The target is the energy transducer TonB from Cytophagales, or possibly one domain of it. The site of interest combines a long N-terminal loop, part of a helix and a stretch of β-strand, and the binder is a 112-residue nanobody.

Target sequence: MHKRMVSSGDFPPPDTDPSFAGGWEAYEAYIKKNIKYPEVARRNGTQGEVQIAFVVRKTGEITDVKVEKSVSAEIDAEATRLISEMPNWIPATVGAKPVSIRLLIPMKFSLP

Starting nanobody sequence: EVQLVESGGGLVQAGGSLRLSCVASGITLSGSPGAWYRQPPGNERDWVATIKLGFQMLADSVKGRFTVSRDNAKNTLYLQMNSLEPEDTATYYCWDKQRGIWGQGTLVTVSS

Here is the predicted structure of the unmutated complex.
């Protein structure tokens, strides 16, 4: 079994993924409802996709928010705000025990 | 008949960058979780990163220095490695979780 070969170091990949309560659809709904397109970015027509990292702690708390791929200062700040203001996530588990996991998520900013 | 073939390894100086490729044949990678593992010389295989639909998860040891991406048109999984350190020296493997298959690995050597 290939999984036997990968259980090395202290931790394999998590058994369950970290998740926003209600799943990916709820996450997307949170972003859509709460996103505030920066005025400067709107006027300048600035669009793009921010790559933003954060840690879901074993408590569900969101920490260590960092922009990994920038679009602009205004877009990056809004992406950071959205991630930082999320409610606690459901943490990942290994062997039914919660663990902290770092995520990297794309966040798209588009104008109509 | 399903195969994963890693490439892009080699000798690189500390602080340098490499991009590893994992080309899949016999399967389509889109929609399938993919992962990178590494095996340092004389040590066990360690999880590095997993890419899923909508996000990726990264081991603490790579601290935002690595990212995973997927090019569905080329049926290829990538591992971008930046700010390489001697402790990143390992044979790097890609793994398809859905089918439980491994590539043959590509060696990365980071010199000081």
């Amino acid at each position: 079994m290939h999984k036997r070969m990968v259980s090395s170091g202290d931790f394999p990949p998590p058994d369950t993924d970290p998740s926003f309560a209600g799943g990916w659809e709820a996450y997307e709904a949170y972003i859509k409802k709460n996103i505030k397109y920066p005025e400067v970015a709107r006027r300048n027509g600035t669009q793009g996709e921010v790559q933003i990292a954060f840690v879901v702690r074993k408590t569900g708390e969101i920490t260590d928010v960092k922009v990994e791929k920038s679009v602009s200062a205004e877009i990056d700040a809004e992406a950071t705000r959205l991630i930082s203001e999320m409610p606690n996530w459901i943490p990942a588990t290994v062997g039914a025990k919660p663990v902290s996991i770092r995520l990297l998520i794309p966040m798209k900013f588009s104008l109509p | 008949e399903v195969q994963l073939v890693e490439s892009g390894g080699g000798l690189v100086q500390a602080g340098g960058s490499l991009r590893l490729s994992c080309v899949a044949s016999g399967i389509t990678l889109s929609g399938s979780p993919g992962a990178w593992y590494r095996q340092p010389p004389g040590n066990e295989r360690d999880w590095v990163a997993t890419i899923k639909l909508g996000f990726q998860m990264l081991a603490d040891s790579v601290k935002g220095r690595f990212t995973v991406s997927r090019d569905n048109a080329k049926n290829t999984l990538y591992l971008q490695m930046n700010s390489l350190e001697p402790e990143d020296t390992a044979t790097y493997y890609c793994w398809d979780k859905q089918r439980g298959i491994w590539g043959q690995g590509t060696l990365v050597t980071v010199s000081s």

Residues are numbered sequentially along each chain, not by an antibody scheme. On the target, the loop includes Arg4 to Pro18, the helix carries Trp24 and Glu28, and the strand runs through Ile101 to Pro106. All structures and binding effects described here are calculated, and none is measured. Each variant is built on the current lead and compared with it. The starting nanobody, which has no reliably predicted binding mode, is the initial lead.

F55L, in CDR2, is computed to be unfavorable. It replaces an aromatic ring with a smaller aliphatic side chain. Neither form docks reliably, so the loss cannot be traced to a particular contact.

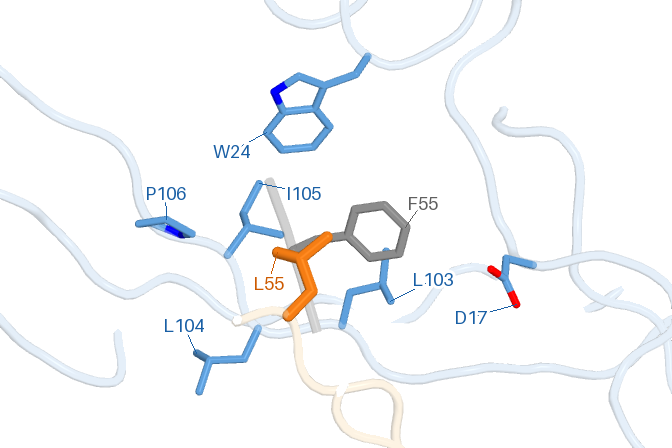
F55L near target Asp17, Trp24 and Leu103 to Pro106, with the old side chain in gray, the new one in orange and target residues in blue. Here and below, any dashes link polar atoms that lie close in one sampled model; some don't hold up in repeat predictions, and the text doesn't count them.

K52E, also in CDR2, is computed to be unfavorable. The mutation turns a positive charge negative, which would be costly near an acidic part of the target, but the placement is too uncertain to establish that cause. The lead keeps Lys52.

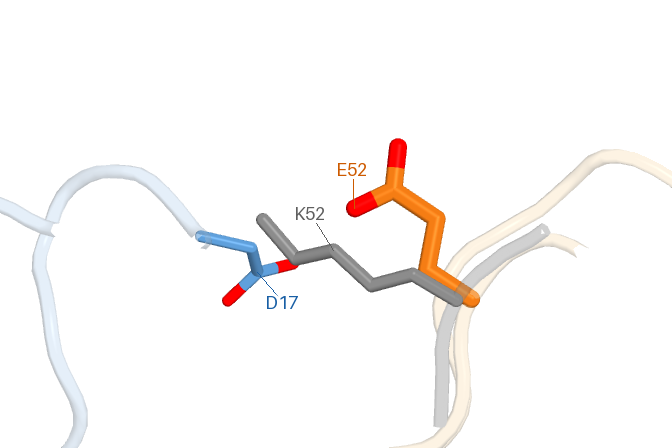
K52E and target Asp17, with the old binder laid onto the new pose.

For I101N, in CDR3, the computed effect is neutral. Exchanging a hydrophobic side chain for a polar amide leaves the binding mode unresolved, and the mutation is not kept.

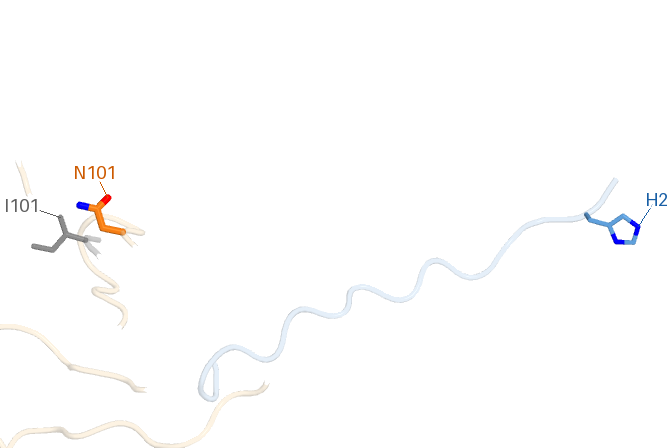
Binder mutation I101N with target His2.

The combination K52R/F55R/G100P is computed to be unfavorable. It places two arginines in CDR2 and a conformationally restricted proline in CDR3. With three simultaneous mutations and no dependable model of the complex, none can be singled out as the cause.

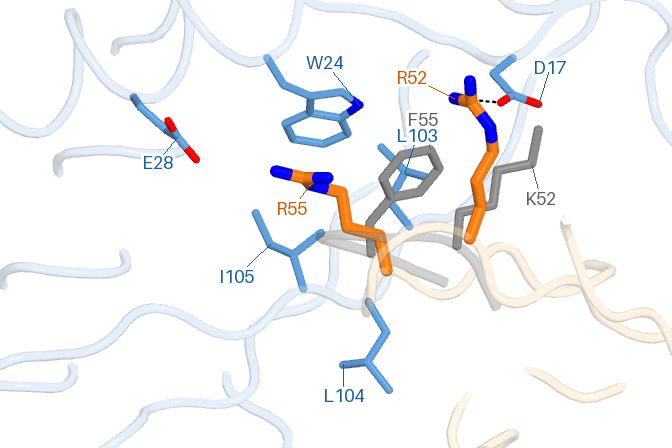
F55R and K52R with target Asp17, Trp24, Glu28 and Leu103 to Ile105.

T50R is computed to be unfavorable. A long, charged side chain replaces a compact one at the start of CDR2. It may be harder to accommodate, although there are no trustworthy contacts to confirm this.

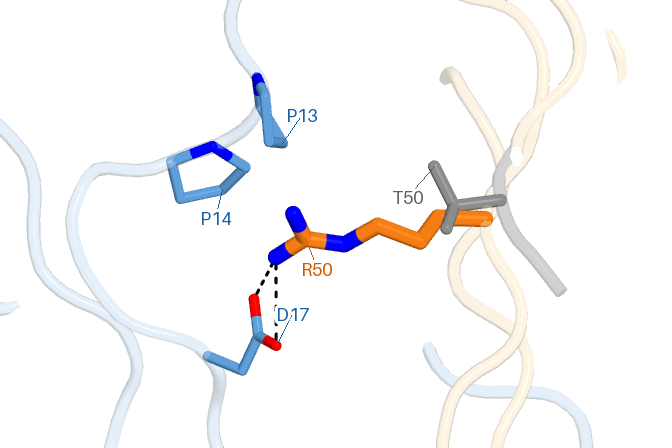
T50R with target Pro13, Pro14 and Asp17.

With L58E, in CDR2, the computed outcome is essentially unchanged. Introducing a carboxylate does not settle the nanobody into a defined position, and Leu58 stays.

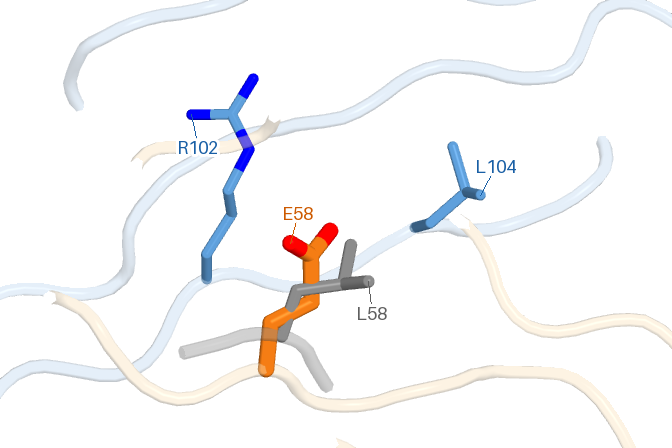
L58E with target Arg102 and Leu104.

At the neighboring position, M57V is computed to be unfavorable. Valine is shorter and less flexible than methionine, but the docking remains uncertain and offers no structural explanation. The starting sequence is still the current lead.

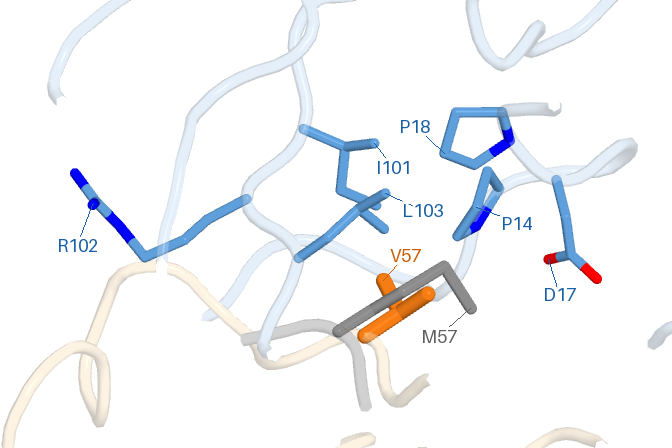
M57V with target Pro14, Asp17, Pro18 and Ile101 to Leu103.

W95E, at the base of CDR3, is computed to be strongly favorable. The nanobody now adopts a well-defined predicted pose, in which its Glu95 lies against target Met5 and forms a hydrogen bond with that residue's backbone. A carboxylate is a good acceptor for an exposed backbone amide, so it may help to position the target's N-terminal segment. Without a reliable earlier pose, however, that contact cannot be assumed to explain the whole gain. This variant becomes the current lead.

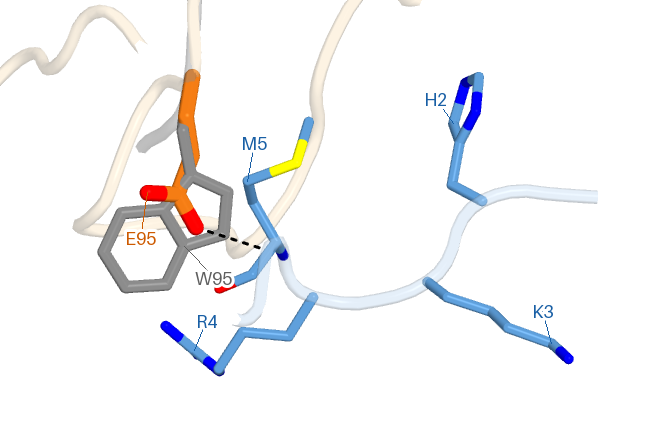
W95E with target His2, Lys3, Arg4 and Met5.

Q56Y, in CDR2, is computed to be strongly unfavorable. In the lead, binder Gln56 rests against target Leu104, and their backbones share a hydrogen bond of the kind that pairs β-strands. With tyrosine, the complex no longer has a dependable arrangement. The bulky ring may interfere with the close approach of the two backbones, and the mutation is discarded.

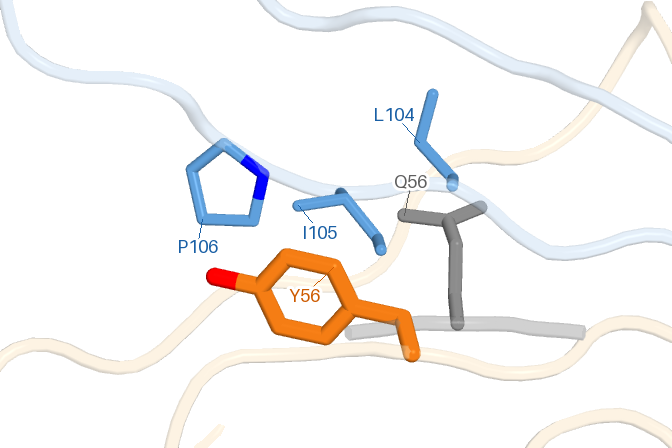
Q56Y with target Leu104, Ile105 and Pro106.

G54R, in CDR2, is computed to be favorable. Binder Gly54 only grazes target Ile105 and Pro106, whereas arginine reaches the helix, lying against Trp24 and forming a salt bridge with Glu28. Its long aliphatic stem suits the indole surface, and its charged tip complements the carboxylate. Elsewhere, binder Tyr37 gains contact with target Pro13, while Glu95 loses its packing against target Met5. The mutation joins W95E in the current lead.

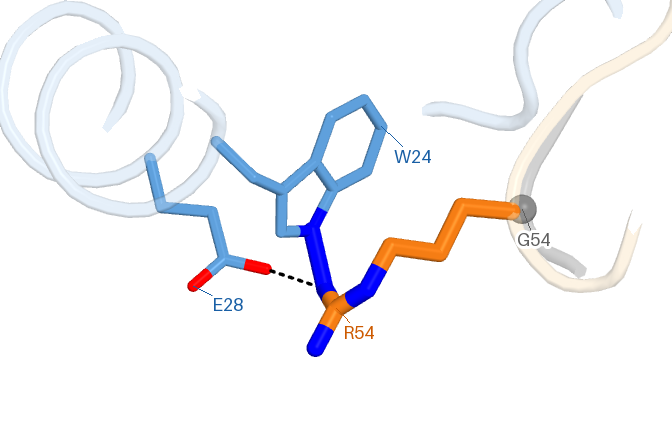
G54R with target Trp24 and Glu28.

I101F is computed to be neutral. Isoleucine and phenylalanine at this binder position both contact target His2, so the aromatic ring finds no new partner. Binder Glu95 regains its packing with target Met5 without a net benefit, and the lead is unchanged.

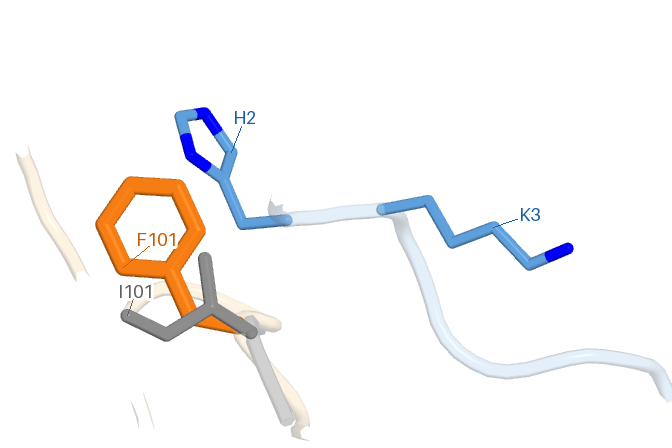
Binder mutation I101F with target His2 and Lys3.

R54W is computed to be unfavorable. The binder's tryptophan preserves the contact with target Trp24 but cannot form the salt bridge to Glu28. Aromatic packing alone appears insufficient to replace the charge pair, so Arg54 is retained.

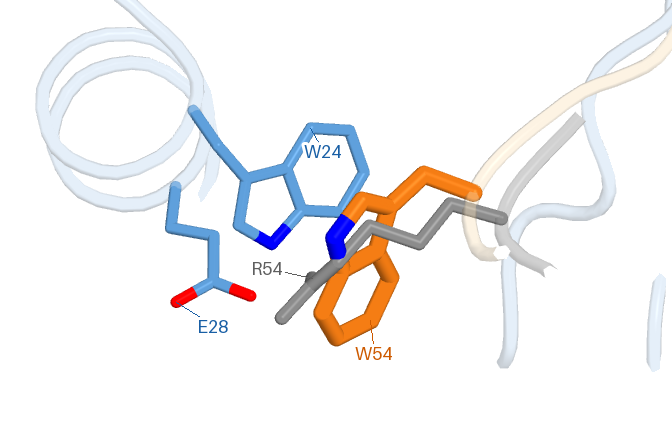
R54W with target Trp24 and Glu28.

For R54K, the computed result is about level with the lead. Lysine reproduces both the packing against target Trp24 and the salt bridge to Glu28, suggesting that a long, cationic side chain matters more than the guanidinium group itself. Binder Arg45 gains a backbone hydrogen bond with target Ser8, and Glu95 again lies against target Met5, while Tyr37 loses target Pro13. The lead keeps arginine.

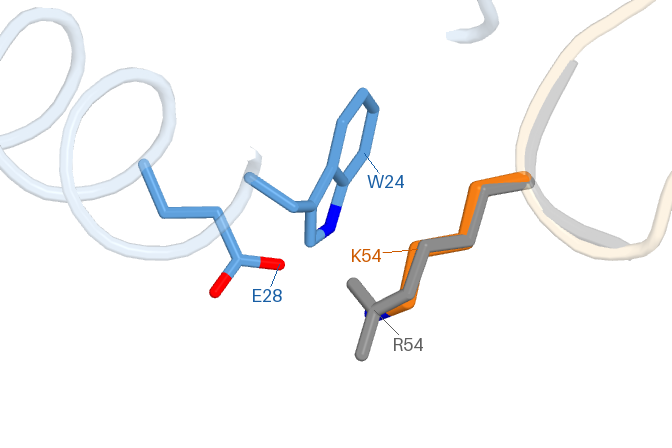
R54K with target Trp24 and Glu28.

R54I is computed to be unfavorable. Isoleucine still meets target Trp24, but the link to Glu28 disappears. Binder Trp102 gains packing and a hydrogen bond with target His2, and Glu95 recovers its contact with target Met5, while Tyr37 loses target Pro13. The mutation is not kept. Since every substitution for glycine tested at position 54 contacts Trp24, the positive charge is the likeliest reason that arginine and lysine fare better.

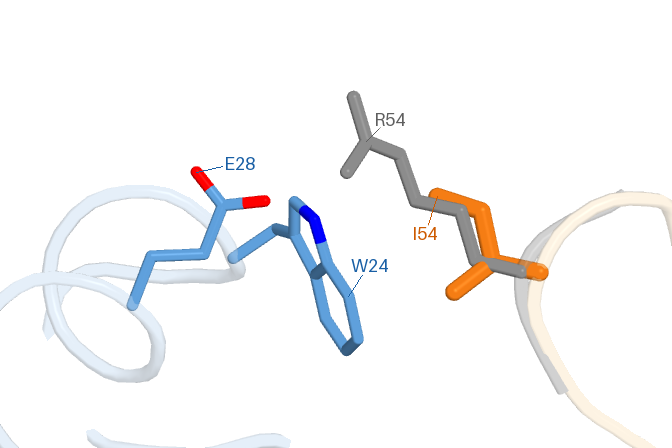
R54I with target Trp24 and Glu28.

L58Q is computed to make little difference. Binder Leu58 lies along target Arg102 and shares a backbone hydrogen bond with it. Glutamine keeps both interactions and adds a further hydrogen bond to the same residue. That bond may simply replace one made with water, which would explain the lack of benefit. Leu58 remains in the lead.

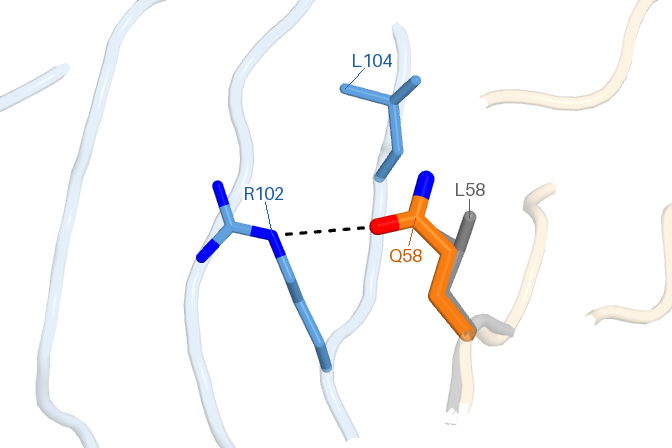
L58Q with target Arg102 and Leu104.

Together, M57V/L58N/I101L are computed to be strongly unfavorable. Binder Met57 spans target Pro14, Asp17, Pro18, Ile101 and Leu103, bridging the loop and the strand, whereas valine reaches only target Ile101. Asn58 preserves the packing and backbone bond with target Arg102, and binder Leu101 makes only marginal contact with target His2. The shortened side chain at position 57 is a plausible contributor, consistent with the earlier M57V result, but the size of this loss cannot be assigned to it alone. None of these mutations is carried forward.

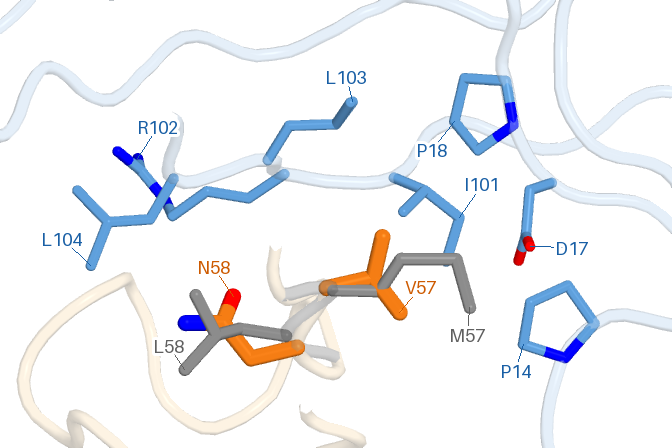
M57V and L58N with target Pro14, Asp17, Pro18 and Ile101 to Leu104.

The combination Q56S/E95W/K97D is computed to be favorable. Binder Ser56 keeps the backbone hydrogen bond with target Leu104 but gives up glutamine's packing against it. In CDR3, neither Glu95 nor Lys97 has a persistent target contact in the lead. The restored Trp95 only brushes target Arg4 and Met5, while Asp97 forms a salt bridge with Arg4. Binder Thr67 also gains contact with target Glu68, and binder Trp102 loses target Lys3.

Replacing a positive charge with a negative one beside an arginine is an attractive explanation, but no variant isolates it. The result does show that Glu95, despite its earlier large effect, is dispensable in this background. This variant becomes the current lead.

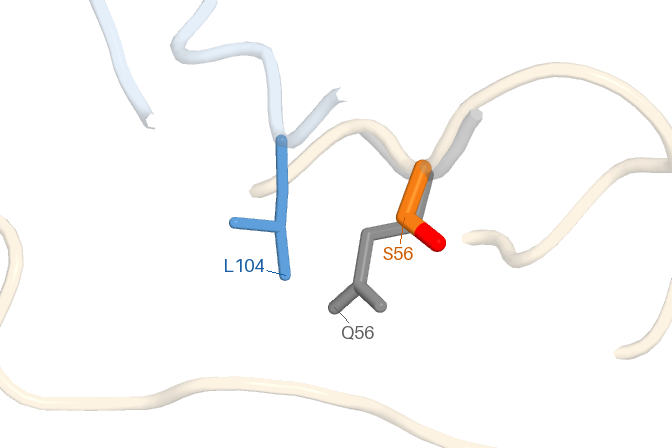
Q56S with target Leu104.

S56T is computed to be unfavorable. Both binder residues make the same backbone hydrogen bond with target Leu104, so the contacts do not explain the difference. Threonine's branch close to the backbone may fit less well, but size alone is unlikely to be responsible, because the longer glutamine supports a defined pose. Ser56 is retained.

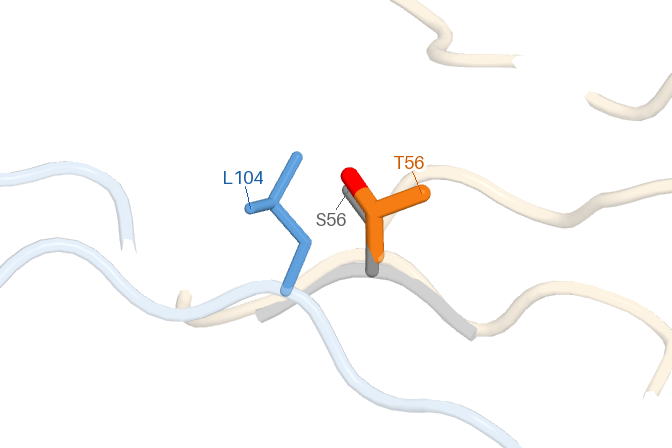
S56T with target Leu104.

The best design overall carries G54R/Q56S/K97D relative to the start, with position 95 back to tryptophan. It is computed to be far more favorable than the starting nanobody and has a confidently predicted interface.

Final nanobody sequence: EVQLVESGGGLVQAGGSLRLSCVASGITLSGSPGAWYRQPPGNERDWVATIKLRFSMLADSVKGRFTVSRDNAKNTLYLQMNSLEPEDTATYYCWDDQRGIWGQGTLVTVSS

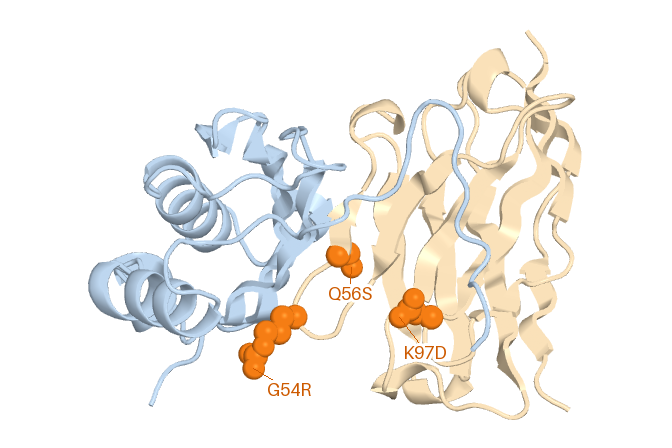
The final complex, with the target in pale blue, the binder in pale orange and the side chains that differ from the start as orange spheres.

The predictions favor a binder whose CDR2 pairs with the target's strand while reaching both the helix and the loop. Binder positions 56 and 58 supply backbone hydrogen bonds to target Leu104 and Arg102. Serine or glutamine is compatible with position 56, and position 58 accepts leucine or glutamine. Position 54 calls for a long, positive side chain, arginine or lysine, that covers target Trp24 and pairs with Glu28.

The models also favor keeping binder Met57, which reaches target Pro14, Asp17, Pro18 and Ile101, and Phe55, which contacts target Asp17, Trp24 and Leu103. Binder Lys52 forms a salt bridge with target Asp17, which may explain the earlier penalty for reversing its charge. In CDR3, an acidic residue at position 97 complements target Arg4, although its individual contribution is untested. The framework holds much of the target's loop: binder Trp47 bonds to the backbone of Phe11 and lies against Pro12 to Pro14, supported by binder Tyr37, Glu44, Asp46 and Ser61. These framework residues are not varied here, so their importance is inferred from the model.

The predictions argue against hydrophobic replacements for the charge at position 54, tyrosine or threonine at 56, valine at 57, leucine at 55, glutamate at 52 and arginine at 50.